Designing an antibody Fv against a GntR family regulator

The starting design is an antibody Fv that sits across helices, loops and a stretch of strand on its target, a GntR family transcriptional regulator from Actinomycetes.

Starting design: VH: QVQLVQSGAEVKKPGSSVKVSCKASGYTFTDYMIEWVRQAPGQGLEWMGIIIAYNGNADYNQRFKGRVTITADESTSTAYMELSSLRSEDTAVYYCARSSWATGQGLDLWGQGTLVTVSS VL: DIVMTQTPLSLSVTPGQPASISCRSSQSLLDEYGDTYLHWYLQKPGQSPQLLIYEVSNRASGVPDRFSGSGSGTDFTLKISRVEAEDVGVYYCMQSIAPIATFGQGTKLEIK

Target: MSSPDVVVRLDPGAPEPPYEQVREAVRAQVDDGTLRPGTRLPPVRRLAETLGLAPGTVARAYKELEALGLIETRGRAGSVVTGGGVERAAREAATTYVGQARGLGLADDEVLELVRRTLRG

Here is the predicted structure of the unmutated complex.
Amino acid sequence: MSSPDVVVRLDPGAPEPPYEQVREAVRAQVDDGTLRPGTRLPPVRRLAETLGLAPGTVARAYKELEALGLIETRGRAGSVVTGGGVERAAREAATTYVGQARGLGLADDEVLELVRRTLRG
Amino acid sequence: QVQLVQSGAEVKKPGSSVKVSCKASGYTFTDYMIEWVRQAPGQGLEWMGIIIAYNGNADYNQRFKGRVTITADESTSTAYMELSSLRSEDTAVYYCARSSWATGQGLDLWGQGTLVTVSS
Amino acid sequence: DIVMTQTPLSLSVTPGQPASISCRSSQSLLDEYGDTYLHWYLQKPGQSPQLLIYEVSNRASGVPDRFSGSGSGTDFTLKISRVEAEDVGVYYCMQSIAPIATFGQGTKLEIK
């Protein structure tokens, strides 16, 4: 089975610069699950050639996606989807909740039970 | 004047550590990676490891068995390679080199090299 | 580790004549997107290595067009159409597809 293709459609008439269009297209596909965690993005030069863009334009988009926590870039592995959009947001929300709950004096089991009740509710 | 400038030659005793610096200038440091390659006298090139300048992620050649640590300081545009538990076999010229995904991680800019001599 | 094997290890060429250096990898250097991660370097006497060719056939900036690269999969060739005195040095191939990059043994080019 081949990996899913990353789909980017550039609109030259749109007000957004090309790097923003690339970033948003990839972000949307990560967020909707089309690009699953562990998926390797096309190498910068490959995607740039496909889209008719300078490599620096695609590289900027990838760098911004990593700053958002949606991909992680490592040496030979390249840029890999982390699931970080939803997972990062969920972890941040959980961290905030736990901190606030502890500040109110809840013990760990009380913190968990309140989440359970909220889920039922 | 896009360049990588490395720290000067060092003479070390076995069992000690060495830290070689690699200062980048003339380009945006955080847009590239820095890789380290060494060359023992009269020998070929041996890859040591890589760091991605903007996120600090590093990966290493397992042949060094955890003796190598590569770091980067964004504020000074400088990468460092530290090799610990030095042996006489570690006598070599150590190079830093720049790469990017645009060249498939071809090493398109090299430092001048740093001779590290390990002798008792 | 991917083993990179160069032939010949030494080459003596009359000025103006062509030269050819072979590099064979123990595994394919082609990725799932169709890029091939094979590079060539020249280390002139007393100097740091310099990039000649990246990704099989792309000349690095400032490299004369008498240098060319070709090949696919596991078999690669660097050619110099007309060797000049400034081409003296050691030529290395390198792969960058595996987590640990590796170089060939080097091919020393000398002028007859």
């Amino acid at each position: 089975m081949s990996s899913p293709d990353v789909v980017v459609r550039l609109d030259p008439g749109a007000p957004e610069p090309p790097y923003e269009q690339v970033r948003e297209a990839v972000r949307a596909q990560v967020d909707d699950g089309t690009l699953r965690p562990g998926t390797r993005l096309p190498p910068v030069r490959r995607l740039a050639e496909t889209l008719g863009l300078a490599p620096g334009t695609v590289a900027r988009a990838y760098k911004e996606l990593e700053a958002l926590g949606l991909i992680e870039t490592r040496g030979r592995a390249g840029s890999v989807v982390t699931g970080g959009g939803v997972e990062r947001a969920a972890r941040e929300a959980a961290t905030t909740y736990v901190g606030q709950a502890r500040g109110l004096g809840l013990a760990d089991d009380e913190v968990l039970e309140l989440v359970r009740r909220t889920l039922r509710g | 004047q896009v360049q990588l400038v490395q720290s000067g030659a060092e003479v070390k005793k076995p069992g000690s550590s060495v830290k070689v610096s690699c200062k980048a200038s003339g380009y945006t440091f955080t847009d590239y990676m820095i890789e380290w390659v060494r060359q023992a006298p009269g020998q070929g090139l041996e890859w040591m490891g890589i760091i991605i300048a903007y996120n600090g992620n590093a990966d290493y050649n397992q042949r060094f068995k955890g003796r190598v640590t590569i770091t980067a300081d964004e504020s000074t545009s400088t990468a460092y390679m530290e090799l610990s538990s030095l042996r006489s076999e570690d006598t070599a010229v150590y190079y830093c080199a720049r790469s990017s995904w645009a060249t498939g991680q071809g090493l398109d800019l090299w430092g001048q090299g740093t001779l590290v001599t390990v002798s008792s | 580790d991917i083993v990179m094997t160069q032939t010949p290890l030494s080459l003596s060429v009359t000025p103006g004549q062509p030269a050819s250096i072979s590099c064979r990898s123990s595994q394919s250097l082609l990725d799932e997107y169709g890029d091939t991660y094979l590079h060539w370097y020249l280390q002139k006497p007393g100097q740091s290595p310099q990039l000649l060719i990246y990704e099989v056939s792309n000349r690095a900036s400032g490299v004369p067009d008498r240098f060319s690269g070709s090949g696919s999969g596991t078999d690669f060739t660097l050619k110099i159409s007309r060797v000049e005195a400034e081409d003296v040095g050691v030529y290395y191939c390198m792969q960058s597809i595996a987590p640990i990059a590796t170089f060939g043994q080097g091919t020393k080019l000398e002028i007859k």

Heavy-chain CDR-H2 lies against target E66 and E72 to G75, while heavy-chain W101 in CDR-H3 rests on target V44 and T73. Acidic residues from both chains pair with target arginines R40, R45, R46, R74 and R76. Numbering runs sequentially along each chain and follows no antibody scheme. All structures and binding effects here are computed, not measured.

1. With heavy-chain D31N + A102I, how does the binder compare with the starting design? It is predicted to bind better. In CDR-H3, A102 only grazes target R45 and P55, whereas isoleucine packs against target V44, P55 and A59 and makes a backbone hydrogen bond with R45. Heavy-chain W101 shifts from target T73 to A59 and K63. In CDR-H1, position 31 trades its salt bridge with target K63 for a hydrogen bond. Filling a nonpolar patch plausibly helps, though this candidate cannot separate the two mutations. Both enter the current lead.

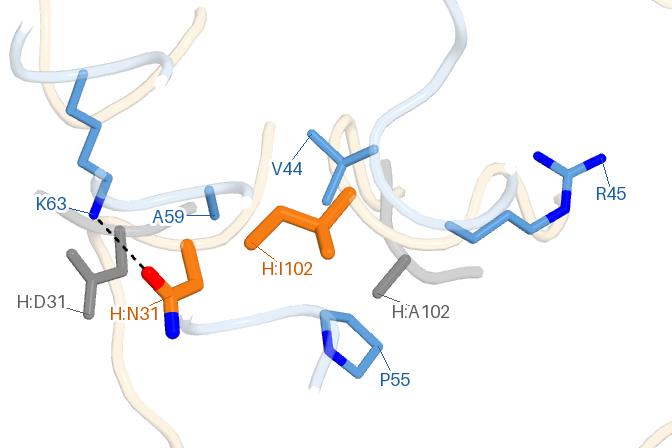
Heavy-chain A102I and D31N beside target V44, R45, P55, A59 and K63, with old side chains gray, new ones orange and target residues blue. Each close-up shows one of several predicted models, with close polar atoms joined by dashes; the text counts only contacts that most of the models share.

2. Is binding gained or reduced with light-chain Y33L? Greatly reduced, by prediction. This CDR-L1 tyrosine lies across target S3, P4, L41, P42 and P43 and hydrogen-bonds to the backbone of R40. The candidate cannot be placed reliably, so its contacts are unknown, but leucine probably cannot cover the prolines as a flat aromatic ring does. Tyrosine stays.

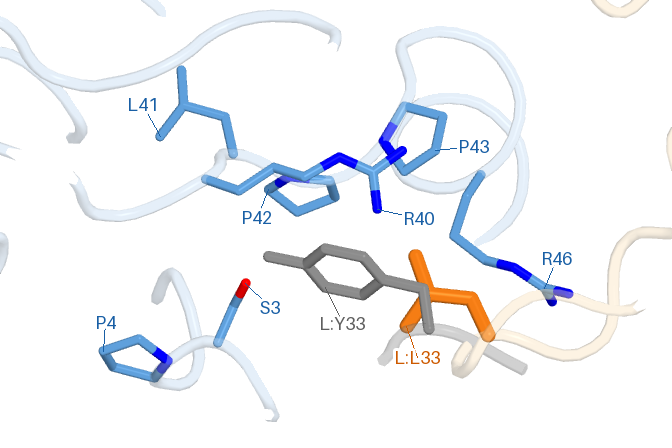
Light-chain Y33L with target S3, P4, R40 to P43 and R46.

3. If the current lead sets the bar, does heavy-chain N57P + D59G clear it? No, its predicted binding falls far short. In CDR-H2, N57 hydrogen-bonds to the backbone of target T73 and leans on target R74, with which heavy-chain D59 forms a salt bridge. No trustworthy pose emerges for the candidate. The mutations remove both the amide and the charge, and either could also distort the backbone. Neither is kept.

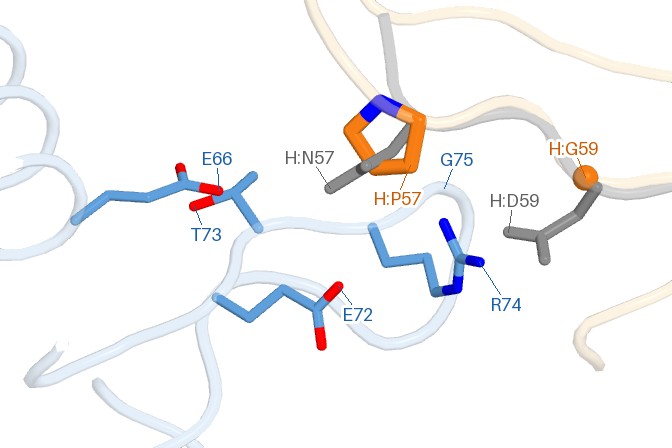
Heavy-chain N57P + D59G laid onto the earlier pose, near target E66 and E72 to G75.

4. Would heavy-chain G104P hurt the binder's grip? No, it is expected to improve it. Glycine in CDR-H3 scarcely reaches target R45, but with proline the backbone hydrogen-bonds to it, and heavy-chain T103 settles on target P55. Proline may hold the loop in a shape suited to binding. The gain comes even though light-chain D31 loses its salt bridge to target R40 and light-chain Y33 lets go of target R40 and L41. This candidate becomes the current lead.

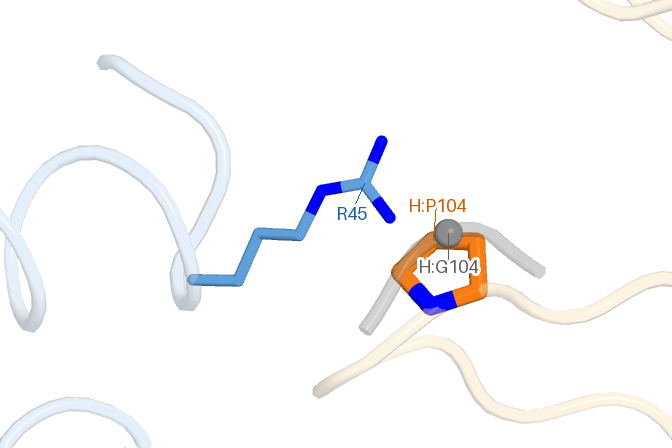
Heavy-chain G104P beside target R45.

5. Could heavy-chain N31D + light-chain A98Q cost the binder some grip? No, the modelled grip stays about as before. Aspartate restores the salt bridge to target K63, while glutamine in CDR-L3, like alanine, only brushes target R76. Heavy-chain I102 loses its backbone hydrogen bond to target R45. The restored charge pair brings no evident net benefit, and the current lead stands.

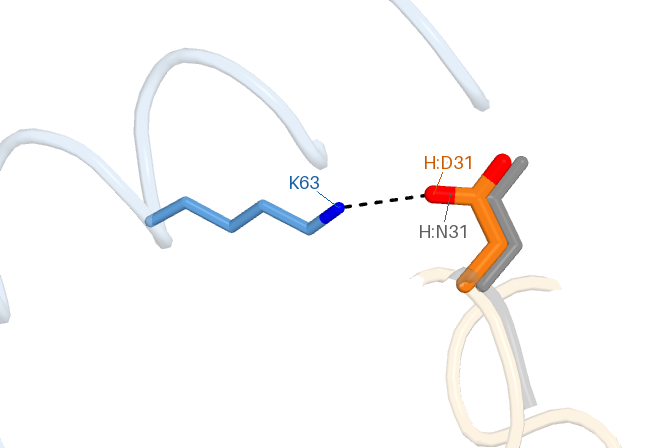
Heavy-chain N31D beside target K63.

6. Following heavy-chain I52L + light-chain A98V, how does the binder compare with the current lead? Its computed binding is better. In CDR-H2, isoleucine touches target T73, R74 and G75, and leucine keeps only T73, while heavy-chain Y54 gains a hydrogen bond to that threonine. The backbones of light-chain V98 and P99 now hydrogen-bond to target R76 in place of light-chain S96, and P99 rests on target A77. A better seat for the arginine may explain the gain, but neither mutation is tested alone. Both are carried forward.

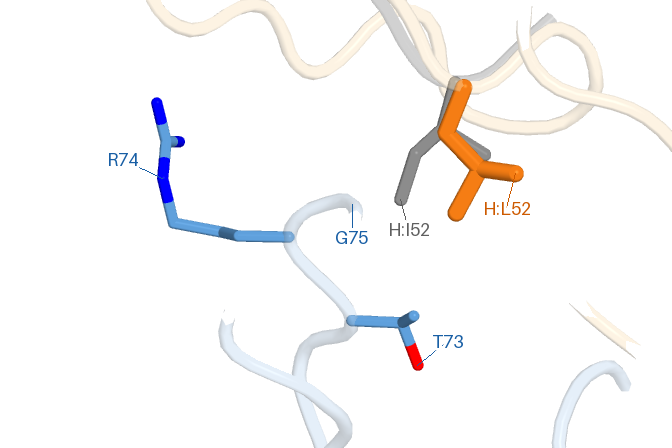
Heavy-chain I52L with target T73, R74 and G75.

7. Does binding rise or fall with heavy-chain M33Y + Y54E? It is predicted to fall. Tyrosine at 33 keeps methionine's contact with target G75 and adds a hydrogen bond to its backbone. But heavy-chain Y54, which packs against target K63 and E66 and hydrogen-bonds to E66 and T73, gives way to a glutamate that hardly meets K63. Light-chain V98 and P99 also lose their bonds to target R76. These losses seem to outweigh new contacts elsewhere in CDR-H2, and the pair is dropped.

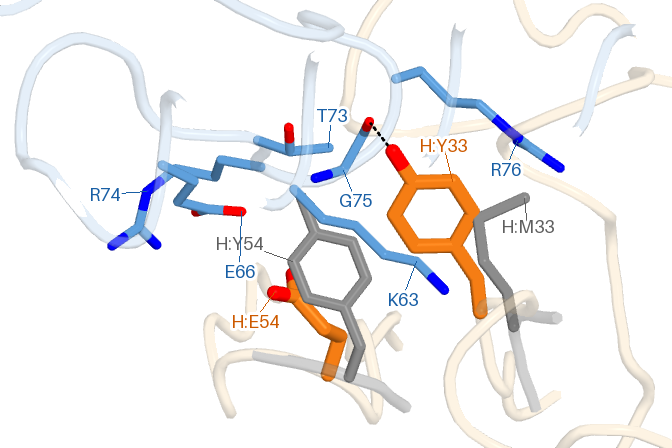
Heavy-chain M33Y + Y54E with target K63, E66 and T73 to R76.

8. Is the light-chain S96D candidate at least as good as the current lead? Yes, it roughly matches it in predicted binding. Serine and aspartate at this CDR-L3 position both sit against target R76, and the added charge forms no salt bridge. Serine is retained.

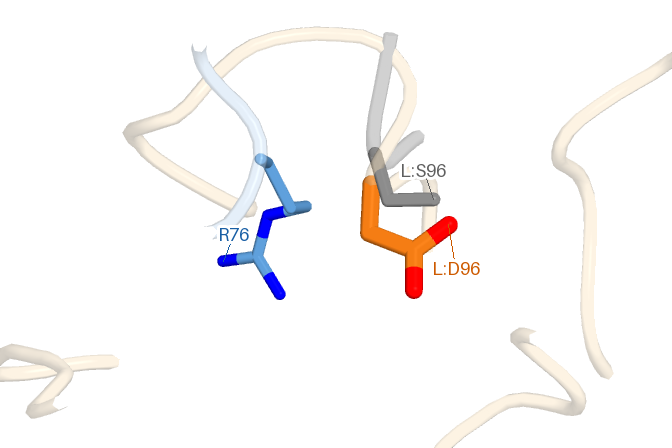
Light-chain S96D beside target R76.

9. Would heavy-chain I102S + P104E weaken the hold on the target? Yes, weaker binding is expected. Serine keeps contact with target V44 and makes a backbone hydrogen bond with R45, but gives up isoleucine's packing on P55 and A59. Glutamate, despite its complementary charge, only skims target R45, which proline both contacts and hydrogen-bonds through its backbone. Lost nonpolar contact and a looser loop may both contribute. Neither mutation is kept.

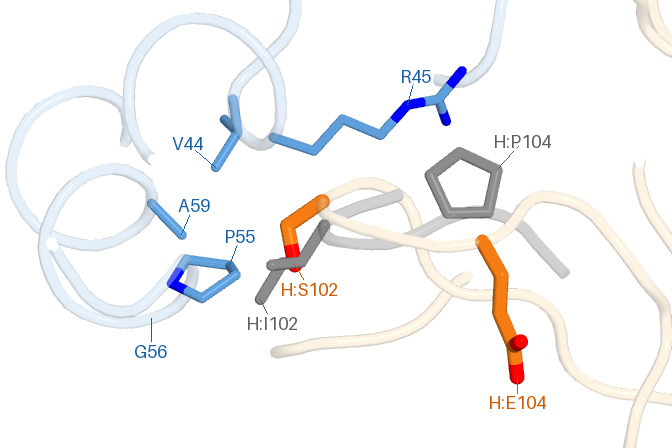
Heavy-chain I102S + P104E with target V44, R45, P55, G56 and A59.

10. Could light-chain Y37V loosen the grip? No, the predicted grip is much the same. This CDR-L1 tyrosine barely reaches target R45, and valine makes no lasting target contact. Heavy-chain P104 stops packing against that arginine, apparently at little cost. The current lead is unchanged.

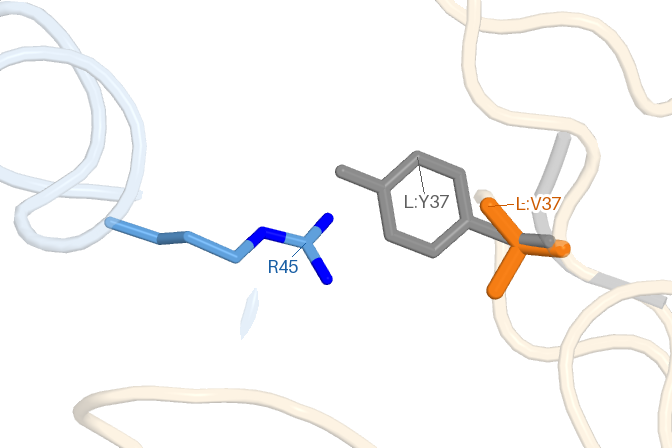
Light-chain Y37V near target R45.

11. How does heavy-chain P104A + light-chain D35K compare with the current lead? It is predicted to bind worse. In CDR-L1, D35 forms salt bridges with target R45 and R46, whereas lysine puts a positive charge against R45. Alanine loses proline's contacts with that arginine, although heavy-chain T103 picks up a backbone hydrogen bond to it. Repulsion is a likely cause, but its share cannot be separated from the loss of proline. Both are set aside.

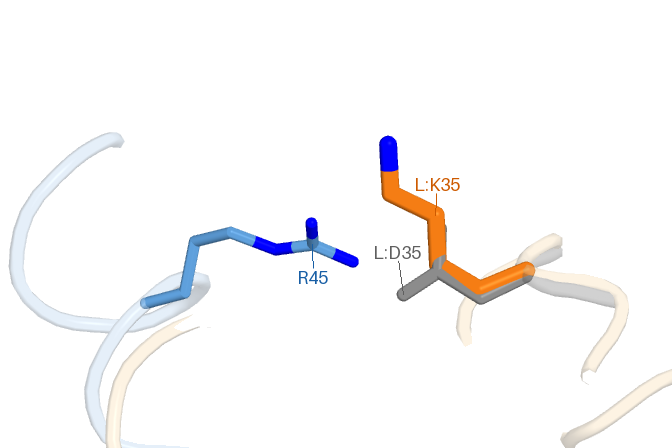
Light-chain D35K beside target R45, with the old binder laid onto the new pose.

12. Is binding gained or reduced with heavy-chain T30Y + A58Y? Reduced, as modelled. Tyrosine at 30 in CDR-H1 packs against target K63, which threonine only grazes, and position 58 in CDR-H2 keeps its backbone hydrogen bond to target R74. The contacts do not explain the decline, and the current lead stands.

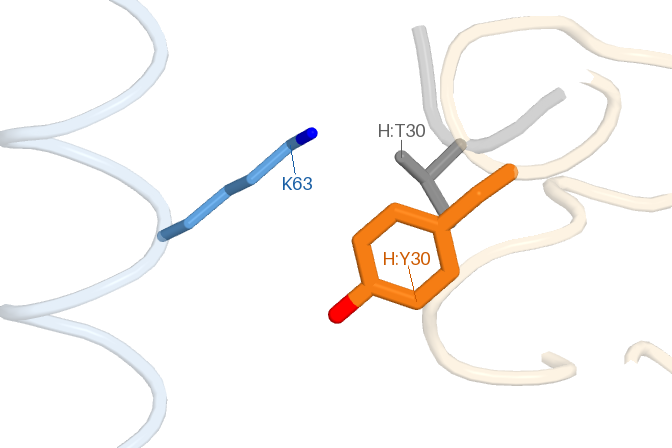
Heavy-chain T30Y beside target K63.

13. Does heavy-chain T30H + N31I measure up to the current lead? Yes, their predicted binding is about equal. Histidine, like threonine, hardly touches target K63, and isoleucine gives up asparagine's hydrogen bond to it. This edge of CDR-H1 appears to contribute little. Neither mutation is adopted.

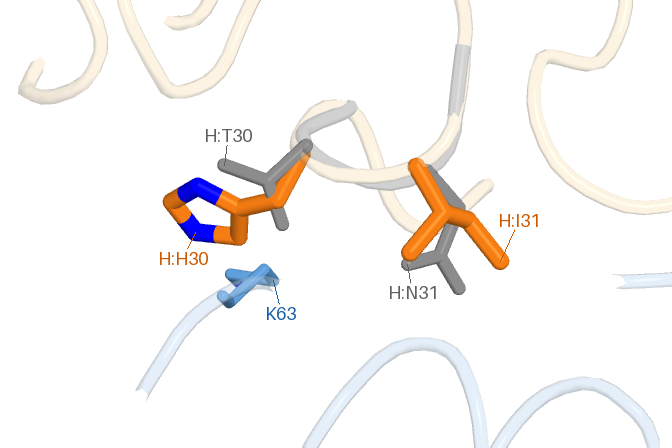
Heavy-chain T30H + N31I near target K63.

14. Would heavy-chain N31D + light-chain S96A hurt the grip? No, binding is expected to hold steady. Aspartate again turns the hydrogen bond with target K63 into a salt bridge. Alanine rests on target R76 as serine does, suggesting that the hydroxyl is dispensable. The current lead stays.

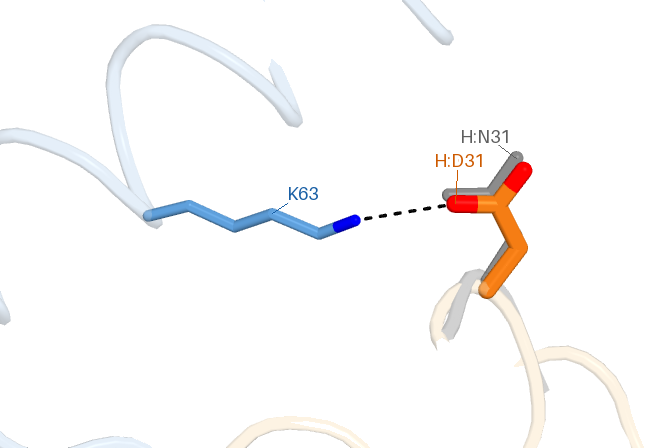
Heavy-chain N31D with target K63.

15. Could light-chain S96R cost the binder some grip? Yes, the predicted grip loosens drastically. Serine lies against target R76, and the arginine candidate has no dependable pose. Since alanine and aspartate are tolerated here, a long, positive side chain probably crowds or repels the target's arginine. The mutation is dropped.

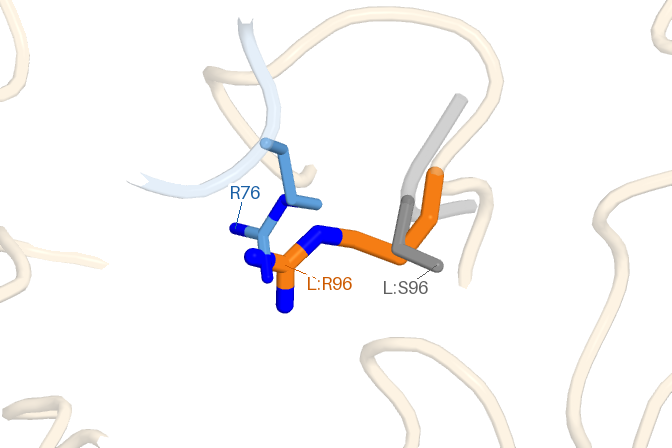
Light-chain S96R laid onto the earlier pose, beside target R76.

The best design overall is candidate 6, carrying heavy-chain D31N + I52L + A102I + G104P and light-chain A98V. It is predicted to bind far better than the start, with a confidently modelled interface.

Final design: VH: QVQLVQSGAEVKKPGSSVKVSCKASGYTFTNYMIEWVRQAPGQGLEWMGIILAYNGNADYNQRFKGRVTITADESTSTAYMELSSLRSEDTAVYYCARSSWITPQGLDLWGQGTLVTVSS VL: DIVMTQTPLSLSVTPGQPASISCRSSQSLLDEYGDTYLHWYLQKPGQSPQLLIYEVSNRASGVPDRFSGSGSGTDFTLKISRVEAEDVGVYYCMQSIVPIATFGQGTKLEIK

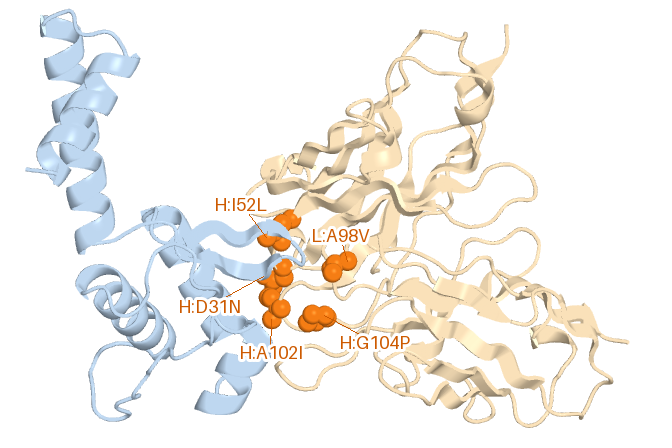
The final complex, with the target pale blue, the binder pale orange and side chains that differ from the start as orange spheres.

Against this arginine-rich surface, the predictions favor acidic partners: light-chain E32 for target R40, light-chain D35 for R45 and R46, light-chain E55 for R45, heavy-chain D59 for R74 and heavy-chain E35 for R76. They favor nonpolar bulk at heavy-chain W101 and I102 over target V44, P55 and A59, with proline at heavy-chain 104 beside target R45. They also favor keeping the aromatic rings of light-chain Y33 and heavy-chain Y54, the amide of heavy-chain N57, and heavy-chain L52 together with light-chain V98.

Heavy-chain 31 and light-chain 37 appear tolerant, as does light-chain 96 while it stays small. The changes to avoid are positive charges facing target R45 or R76, leucine at light-chain 33, and the heavy-chain combinations that strip side-chain contacts from CDR-H2 or CDR-H3 or put tyrosines at both 30 and 58.